Researcher: The target is an ArsR family transcriptional regulator from the TACK group: MEVEKVASALNSELRREILKVLAGEPETALGVLNKLKERGIKVRYRETVYRALEKLVEANLVEKFYKRGRGICYGLLVNHILLRIDEEKISIEGKKRIHSRSPVR

The starting binder is an antibody Fv, numbered sequentially along each chain: VH: EVQLVQSGAEVKKPGSSVKVSCKASGYTFTDYDMHWVRQAPGQGLEWIGYIDPEKGDTKYAQKFQGRVTLTSDKSTSTAYMELSSLRSEDTAVYYCARFDARRIAMDVWGQGTTVTVSS VL: DIQMTQSPSSLSASVGDRVTITCRASEHVESVVSWYQQKPGKVPKLLIYNANKLQEGVPSRFSGSGSGTDFTLTISSLQPEDVATYYCQHFYREPFTFGQGTRLEIK

Predicted structure:
């Protein structure tokens, strides 16, 4: 994972709220929009949610996949992030602790 | 080493049916949907439909609905396409292609099966 | 059904040229567009997936861009082996239609 991309992705309240939605289960962009509205987050347009989701995918925090009957879905790749700082570099690793599996084909 | 090997060329008369096979190897057959695409001589690619080999669920383009049947056999890792009521405009190369849901693309293609429909 | 319209239908270019092929969707398809190369007498081969991701084994001179309705395949420096017909395809909603193809030739 690239430290800069992860930091940039997390530096958005909207994207952090999206991550919390996906922690429950994978969703389509429309499903995410609807759950954000149910949680009182002010967002009107699916396109705004779609662009936010794509930034999370680019940061390797979220995966994108096709699911029959639903279309394009997004799910967490990771739910834990380890930041390592030493004299030579700063590096970041993600992992997923299993309470429920991400649906992937 | 993922491979899709299709059955051989077919010559058919109008009004008959053809069944093309597509044998998969090098991967878990039931983990990937199988798509079918055709290409008439000198023409572009035309999507026919797909099958989920685990559940048997299918989806077809409207143009082929009622004439195409997609099936699969888990025990032989083989997908089948049957096209009925053949016409001369069904003359084409028919491809099977594996759909990778993570890439959202057809990542591996069979070699194609030429079907010729003539009187 | 979502229509994919490629432009140009054919083009001729010199080795070393930068080549651009476009694909326009009749509806917003997000970024779920793939590009395929079909060399003469060969089967189609995946080049680009999800609009801008390069498939394994594909030369880095190929790139893709776009989102929504307008998508572009670019060859940064045309090589003789790039003579082919190129197709876009969307995966937003069934049927998963292809563009009509763009035939690329060397001058």

Modeller: All structures and binding outcomes here are computed, not measured.

Researcher: With H: and L: marking the heavy and light chains, and target residues unprefixed, how does H:Phe99 to Trp look for binding?

Modeller: Poor; predicted binding deteriorates sharply. In CDR-H3, H:Phe99 rests against the target's Tyr66. The larger Trp ring may not fit there, but the mutant cannot be placed reliably on the target, so its contacts are unknown. The starting design remains our reference, the best so far.

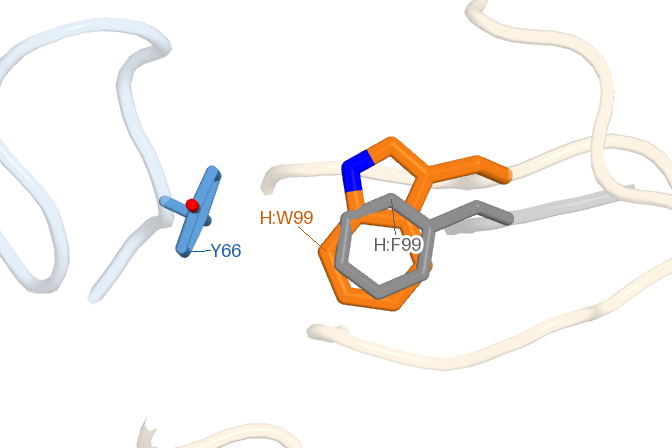
H:Phe99 to Trp beside Tyr66, with the old side chain gray, the new one orange and the target residue blue. Here and below, any dashes link polar atoms that lie close in one sampled model; the text follows the consensus of the predictions, so the two can differ.

Researcher: Claim: a mutant with H:Asp52 to Gln and L:Asn50 to Asp binds about as well as the reference. True or false?

Modeller: False; it is predicted to bind better, and becomes the reference. In CDR-L2, L:Asp50 turns a hydrogen bond with Lys64 into a salt bridge. In CDR-H2, neutral H:Gln52 still lies against Arg68 but gives up salt bridges to Arg68 and Arg105. Elsewhere, L:Glu30 gains a hydrogen bond to Tyr74, and L:Ser31 loses one to the target's Tyr50. The new charge pair may outweigh the losses, but neither swap can be credited alone.

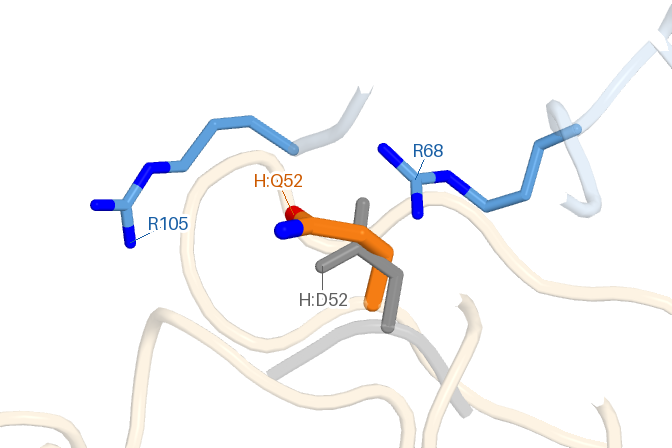
H:Asp52 to Gln, with the target's Arg68 and Arg105.

Researcher: Good or bad for binding: H:Met106 to Phe?

Modeller: Good, by the prediction, so the swap is carried forward. Neither side chain at this CDR-H3 position keeps steady contact with the target, so the contacts don't explain the gain. A rigid ring might support the loop better than flexible Met, but that is conjecture.

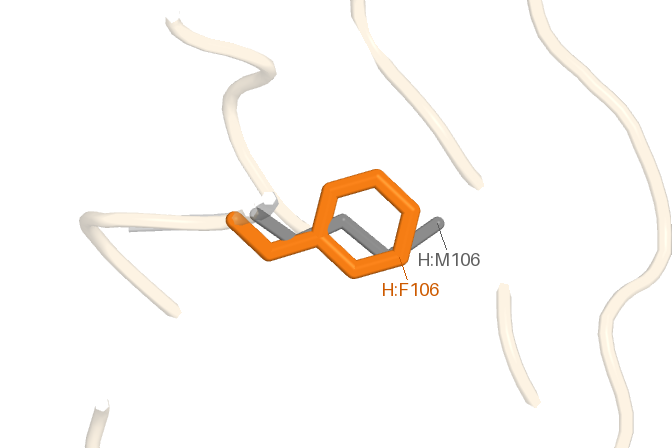
H:Met106 to Phe, with no target residue near enough to draw.

Researcher: Hypothetically, would L:Asp50 to Ile make binding worse or better?

Modeller: Far worse in the model, and the reference keeps Asp. Ile still touches Lys64, but a hydrocarbon cannot replace the salt bridge. As this swap comes alone, it suggests that the lysine needs a partner for its charge more than a surface to lean on.

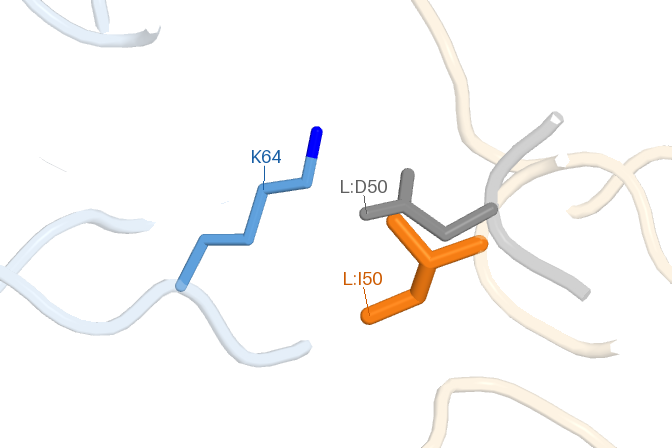
L:Asp50 to Ile, with the target's Lys64.

Researcher: Assume L:Glu30 to Ala and L:Asp50 to Asn are introduced. Is binding predicted to drop?

Modeller: Yes, it is predicted to drop, so neither is kept. In CDR-L1, L:Ala30 stays against the target's Tyr50 and makes a backbone hydrogen bond to Lys64. It also removes a negative charge near Glu54, but forfeits the Arg46 salt bridge and the Tyr74 hydrogen bond. L:Asn50 only grazes Lys64, and L:Ser31 loses hydrogen bonds to Tyr50 and Lys64. Losing the salt bridges probably hurts, though each swap's share is unclear.

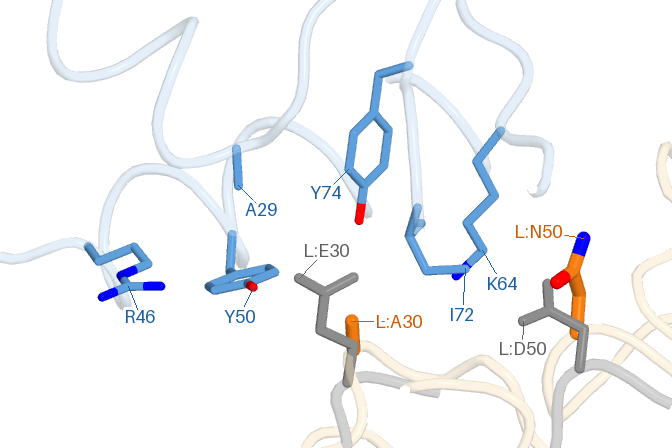
L:Glu30 to Ala and L:Asp50 to Asn, with target residues including Arg46, Tyr50, Lys64 and Tyr74.

Researcher: If we swap L:His28 to Met, does the binder hold onto the target any differently?

Modeller: Not really; the predicted hold is about the same, and His stays. This CDR-L1 histidine hydrogen-bonds to Glu47 and leans on the target's Tyr50. Met merely brushes Glu47, and the bond from L:Glu30 to Tyr74 disappears too. These contacts apparently add little, perhaps because water can satisfy the same polar groups.

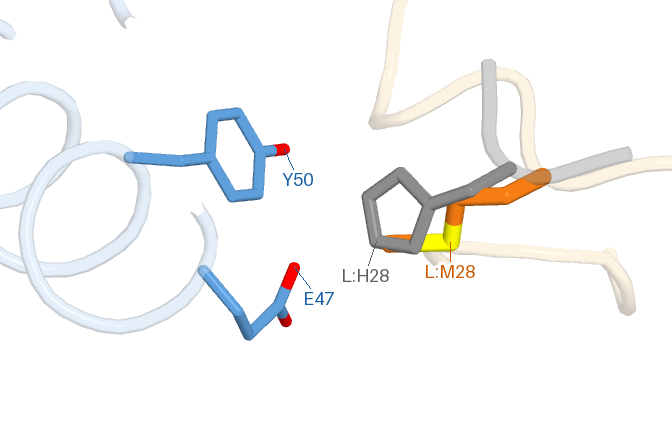
L:His28 to Met, with the target's Glu47 and Tyr50.

Researcher: How does H:Ala105 to Ile look for binding?

Modeller: Promising: predicted binding improves greatly, and this mutant becomes the reference. Neither Ala nor Ile at this CDR-H3 position has a lasting contact with the target, but H:Ala101 and L:Glu94 now settle against Tyr66. The effect looks indirect: the larger, branched side chain may brace the loops around that tyrosine.

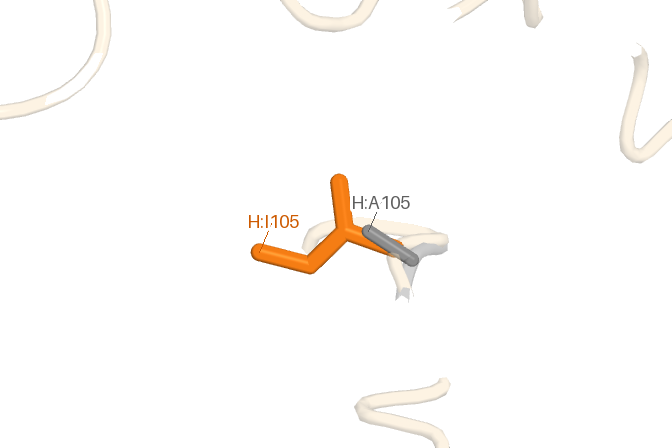
H:Ala105 to Ile, with no target residue within drawing range.

Researcher: Claim: the L:Phe96 to Arg mutant and the reference bind about equally. True or false?

Modeller: False; the mutant is predicted to bind worse and is set aside. In CDR-L3, L:Phe96 sits against Tyr66. Arg keeps that contact and adds a hydrogen bond, but L:Glu94 no longer nestles against the tyrosine. An aromatic ring probably suits this spot better, since a hydrogen bond may not repay the cost of drawing a charge out of water.

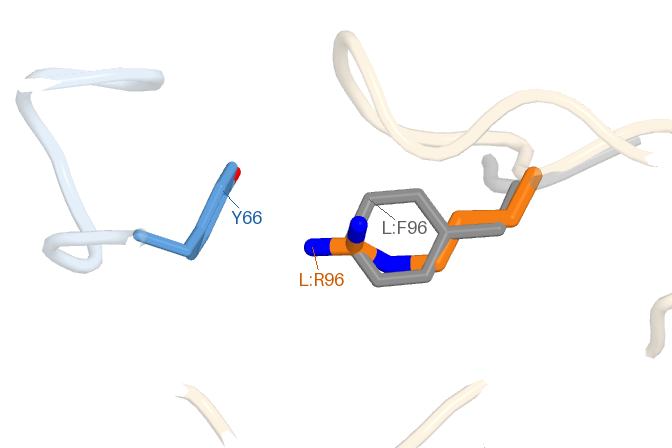
L:Phe96 to Arg, with the target's Tyr66.

Researcher: Good or bad for binding: H:Asp33 to Lys?

Modeller: Bad, with a large predicted loss, so Asp stays. In CDR-H1, H:Asp33 lies against Arg68 and forms a salt bridge with it, whereas Lys only skims Tyr66. H:Tyr50 and H:Gln52 also lose their close fit with Arg68, although H:Asp57 picks up a salt bridge to it. The reversed charge likely pushes the arginine out of its niche.

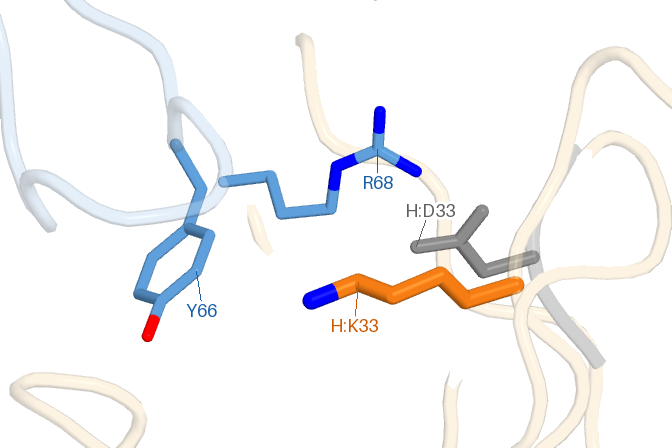
H:Asp33 to Lys, with the target's Tyr66 and Arg68.

Researcher: Hypothetically, would H:Ile104 to Phe with L:Glu94 to Pro make binding worse or better?

Modeller: Much worse, as modelled, and the reference stands. In CDR-H3, H:Ile104 fits against Lys64, Phe65, Tyr66 and Ile72, and Phe reaches the same residues. In CDR-L3, L:Pro94 loses the glutamate's hydrogen bond to Tyr66 and most of its contact with that residue. That loss, proline's constraint on the backbone or crowding by Phe could each be responsible.

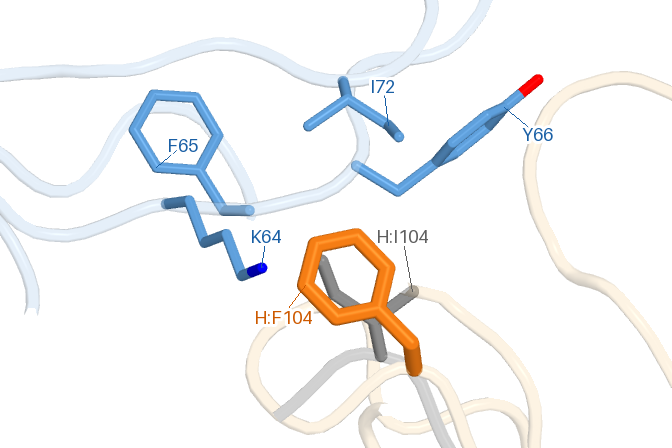
H:Ile104 to Phe, with the target's Lys64, Phe65, Tyr66 and Ile72.

Researcher: Assume H:Ile104 to Pro and L:Asp50 to Trp are introduced. Is binding predicted to drop?

Modeller: Yes, it is predicted to drop steeply, and both are discarded. H:Pro104 retains only Tyr66 from the patch that Ile covers. L:Trp50 lies along Lys64 without a salt bridge, much as Ile does in the earlier mutant at that position. Both losses plausibly matter, but this pair cannot separate them.

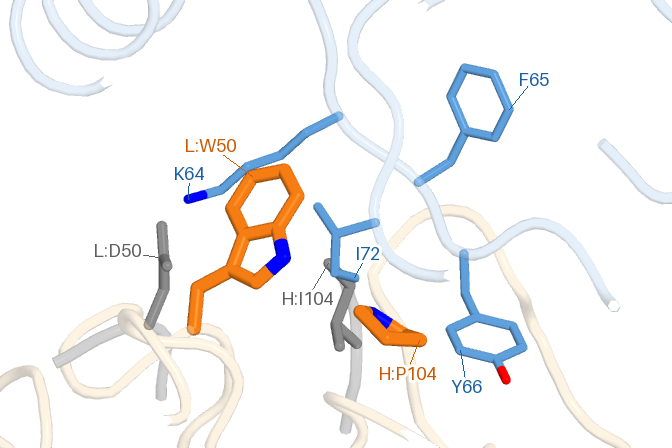
H:Ile104 to Pro and L:Asp50 to Trp, with the target's Lys64, Phe65, Tyr66 and Ile72.

Researcher: If we swap L:Glu30 to Val and L:Glu94 to Tyr, does the binder hold on any differently?

Modeller: Yes, its predicted hold weakens, so both glutamates stay. L:Val30 still meets the target's Tyr50 and avoids the like charge of Glu54, but cannot hydrogen-bond to Tyr74. L:Tyr94 touches Tyr66 without the former hydrogen bond, and L:Val32 gains contact with Lys64. Trading polar partners for plain surface contact seems unhelpful here, though either swap could dominate.

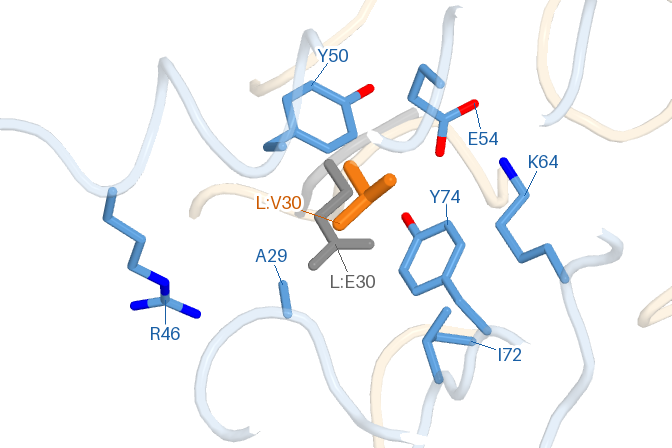
L:Glu30 to Val, with target residues including Tyr50, Glu54, Lys64 and Tyr74.

Researcher: How does L:Glu30 to Lys with L:Phe91 to Tyr look for binding?

Modeller: Poor; computed binding falls a long way, and neither is adopted. L:Lys30 stays beside the target's Tyr50 but loses the Tyr74 hydrogen bond, while L:His28 lets go of Glu47 and Tyr50. Similar losses are tolerated with L:Met28, so they probably aren't the whole story. A positive charge near Arg46 may be unwelcome. In CDR-L3, L:Tyr91 has only glancing contact with Tyr66 and Ile72, like Phe, but its added hydroxyl could also contribute.

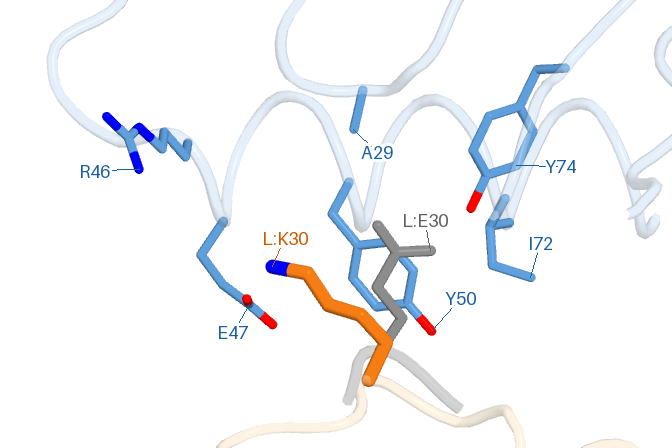
L:Glu30 to Lys, with target residues including Arg46, Glu47, Tyr50 and Tyr74.

Researcher: Claim: a mutant with H:Ala101 to Glu and L:Phe96 to Trp binds about as well as the reference. True or false?

Modeller: True, they are predicted to bind about equally, and the reference is unchanged. In CDR-H3, H:Glu101 keeps alanine's contact and backbone-to-backbone hydrogen bond with Tyr66, and adds a salt bridge to Arg68. L:Trp96 keeps a ring against Tyr66. Elsewhere, L:His28 closes on Glu47, L:Glu30 is no longer near Glu54, and L:Glu94 loses its snug fit with Tyr66. The swaps may both be neutral, or they may cancel.

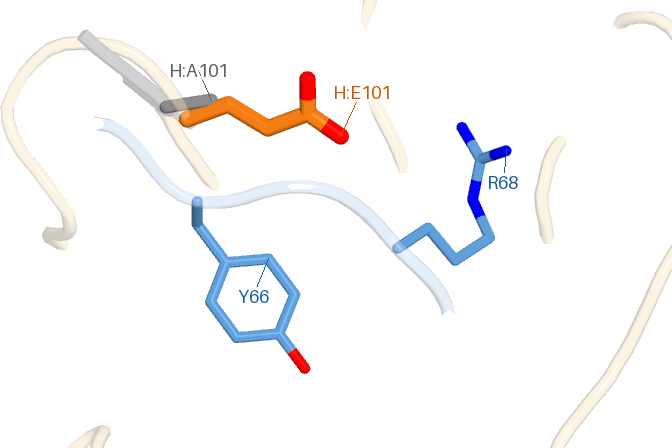
H:Ala101 to Glu, with the target's Tyr66 and Arg68.

Researcher: Good or bad for binding: L:Phe91 to Asn?

Modeller: Bad; binding is expected to weaken, so Phe stays. Both side chains scarcely reach Tyr66 and Ile72, so the contacts offer no explanation. The nonpolar ring may support neighbouring loops from within, which would also fit the poor result of the mutant containing L:Tyr91.

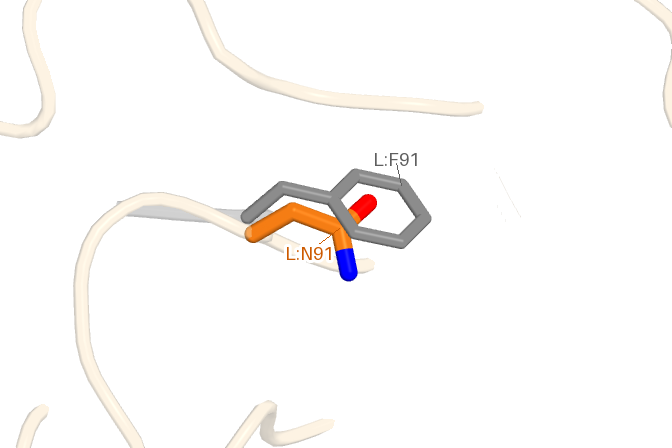
L:Phe91 to Asn, with no target residue close enough to show.

Researcher: Which design is best overall?

Modeller: The one carrying H:Asp52 to Gln, H:Ala105 to Ile, H:Met106 to Phe and L:Asn50 to Asp. It is predicted to bind far better than the start, with a confidently modelled interface. Its sequence is: VH: EVQLVQSGAEVKKPGSSVKVSCKASGYTFTDYDMHWVRQAPGQGLEWIGYIQPEKGDTKYAQKFQGRVTLTSDKSTSTAYMELSSLRSEDTAVYYCARFDARRIIFDVWGQGTTVTVSS VL: DIQMTQSPSSLSASVGDRVTITCRASEHVESVVSWYQQKPGKVPKLLIYDANKLQEGVPSRFSGSGSGTDFTLTISSLQPEDVATYYCQHFYREPFTFGQGTRLEIK

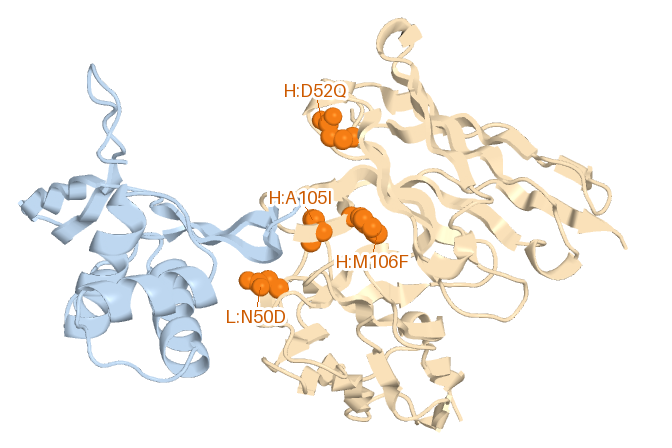
The whole final complex, with the target pale blue, the binder pale orange and the side chains that differ from the start as orange spheres.

Researcher: What does this target want from a binder?

Modeller: The predictions favor acidic partners for Lys64 and Arg68, supplied by L:Asp50 and H:Asp33. They also favor a close fit around Tyr66, from the rings of H:Phe99 and L:Phe96, the backbone of H:Ala101 and branched, nonpolar H:Ile104. L:Glu94 hydrogen-bonds to that tyrosine, and L:Glu30 meets the target's Tyr50 and Tyr74. Both glutamates and H:Ile104 look worth keeping, though that evidence comes from paired swaps. Bulky nonpolar side chains are favored even with little or no target contact at H:Ile105, H:Phe106 and L:Phe91, while L:His28 tolerates Met.

The predictions argue against a nonpolar replacement for L:Asp50, a positive charge in place of H:Asp33 or L:Phe96, enlarging H:Phe99 to Trp, and shrinking L:Phe91 to polar Asn.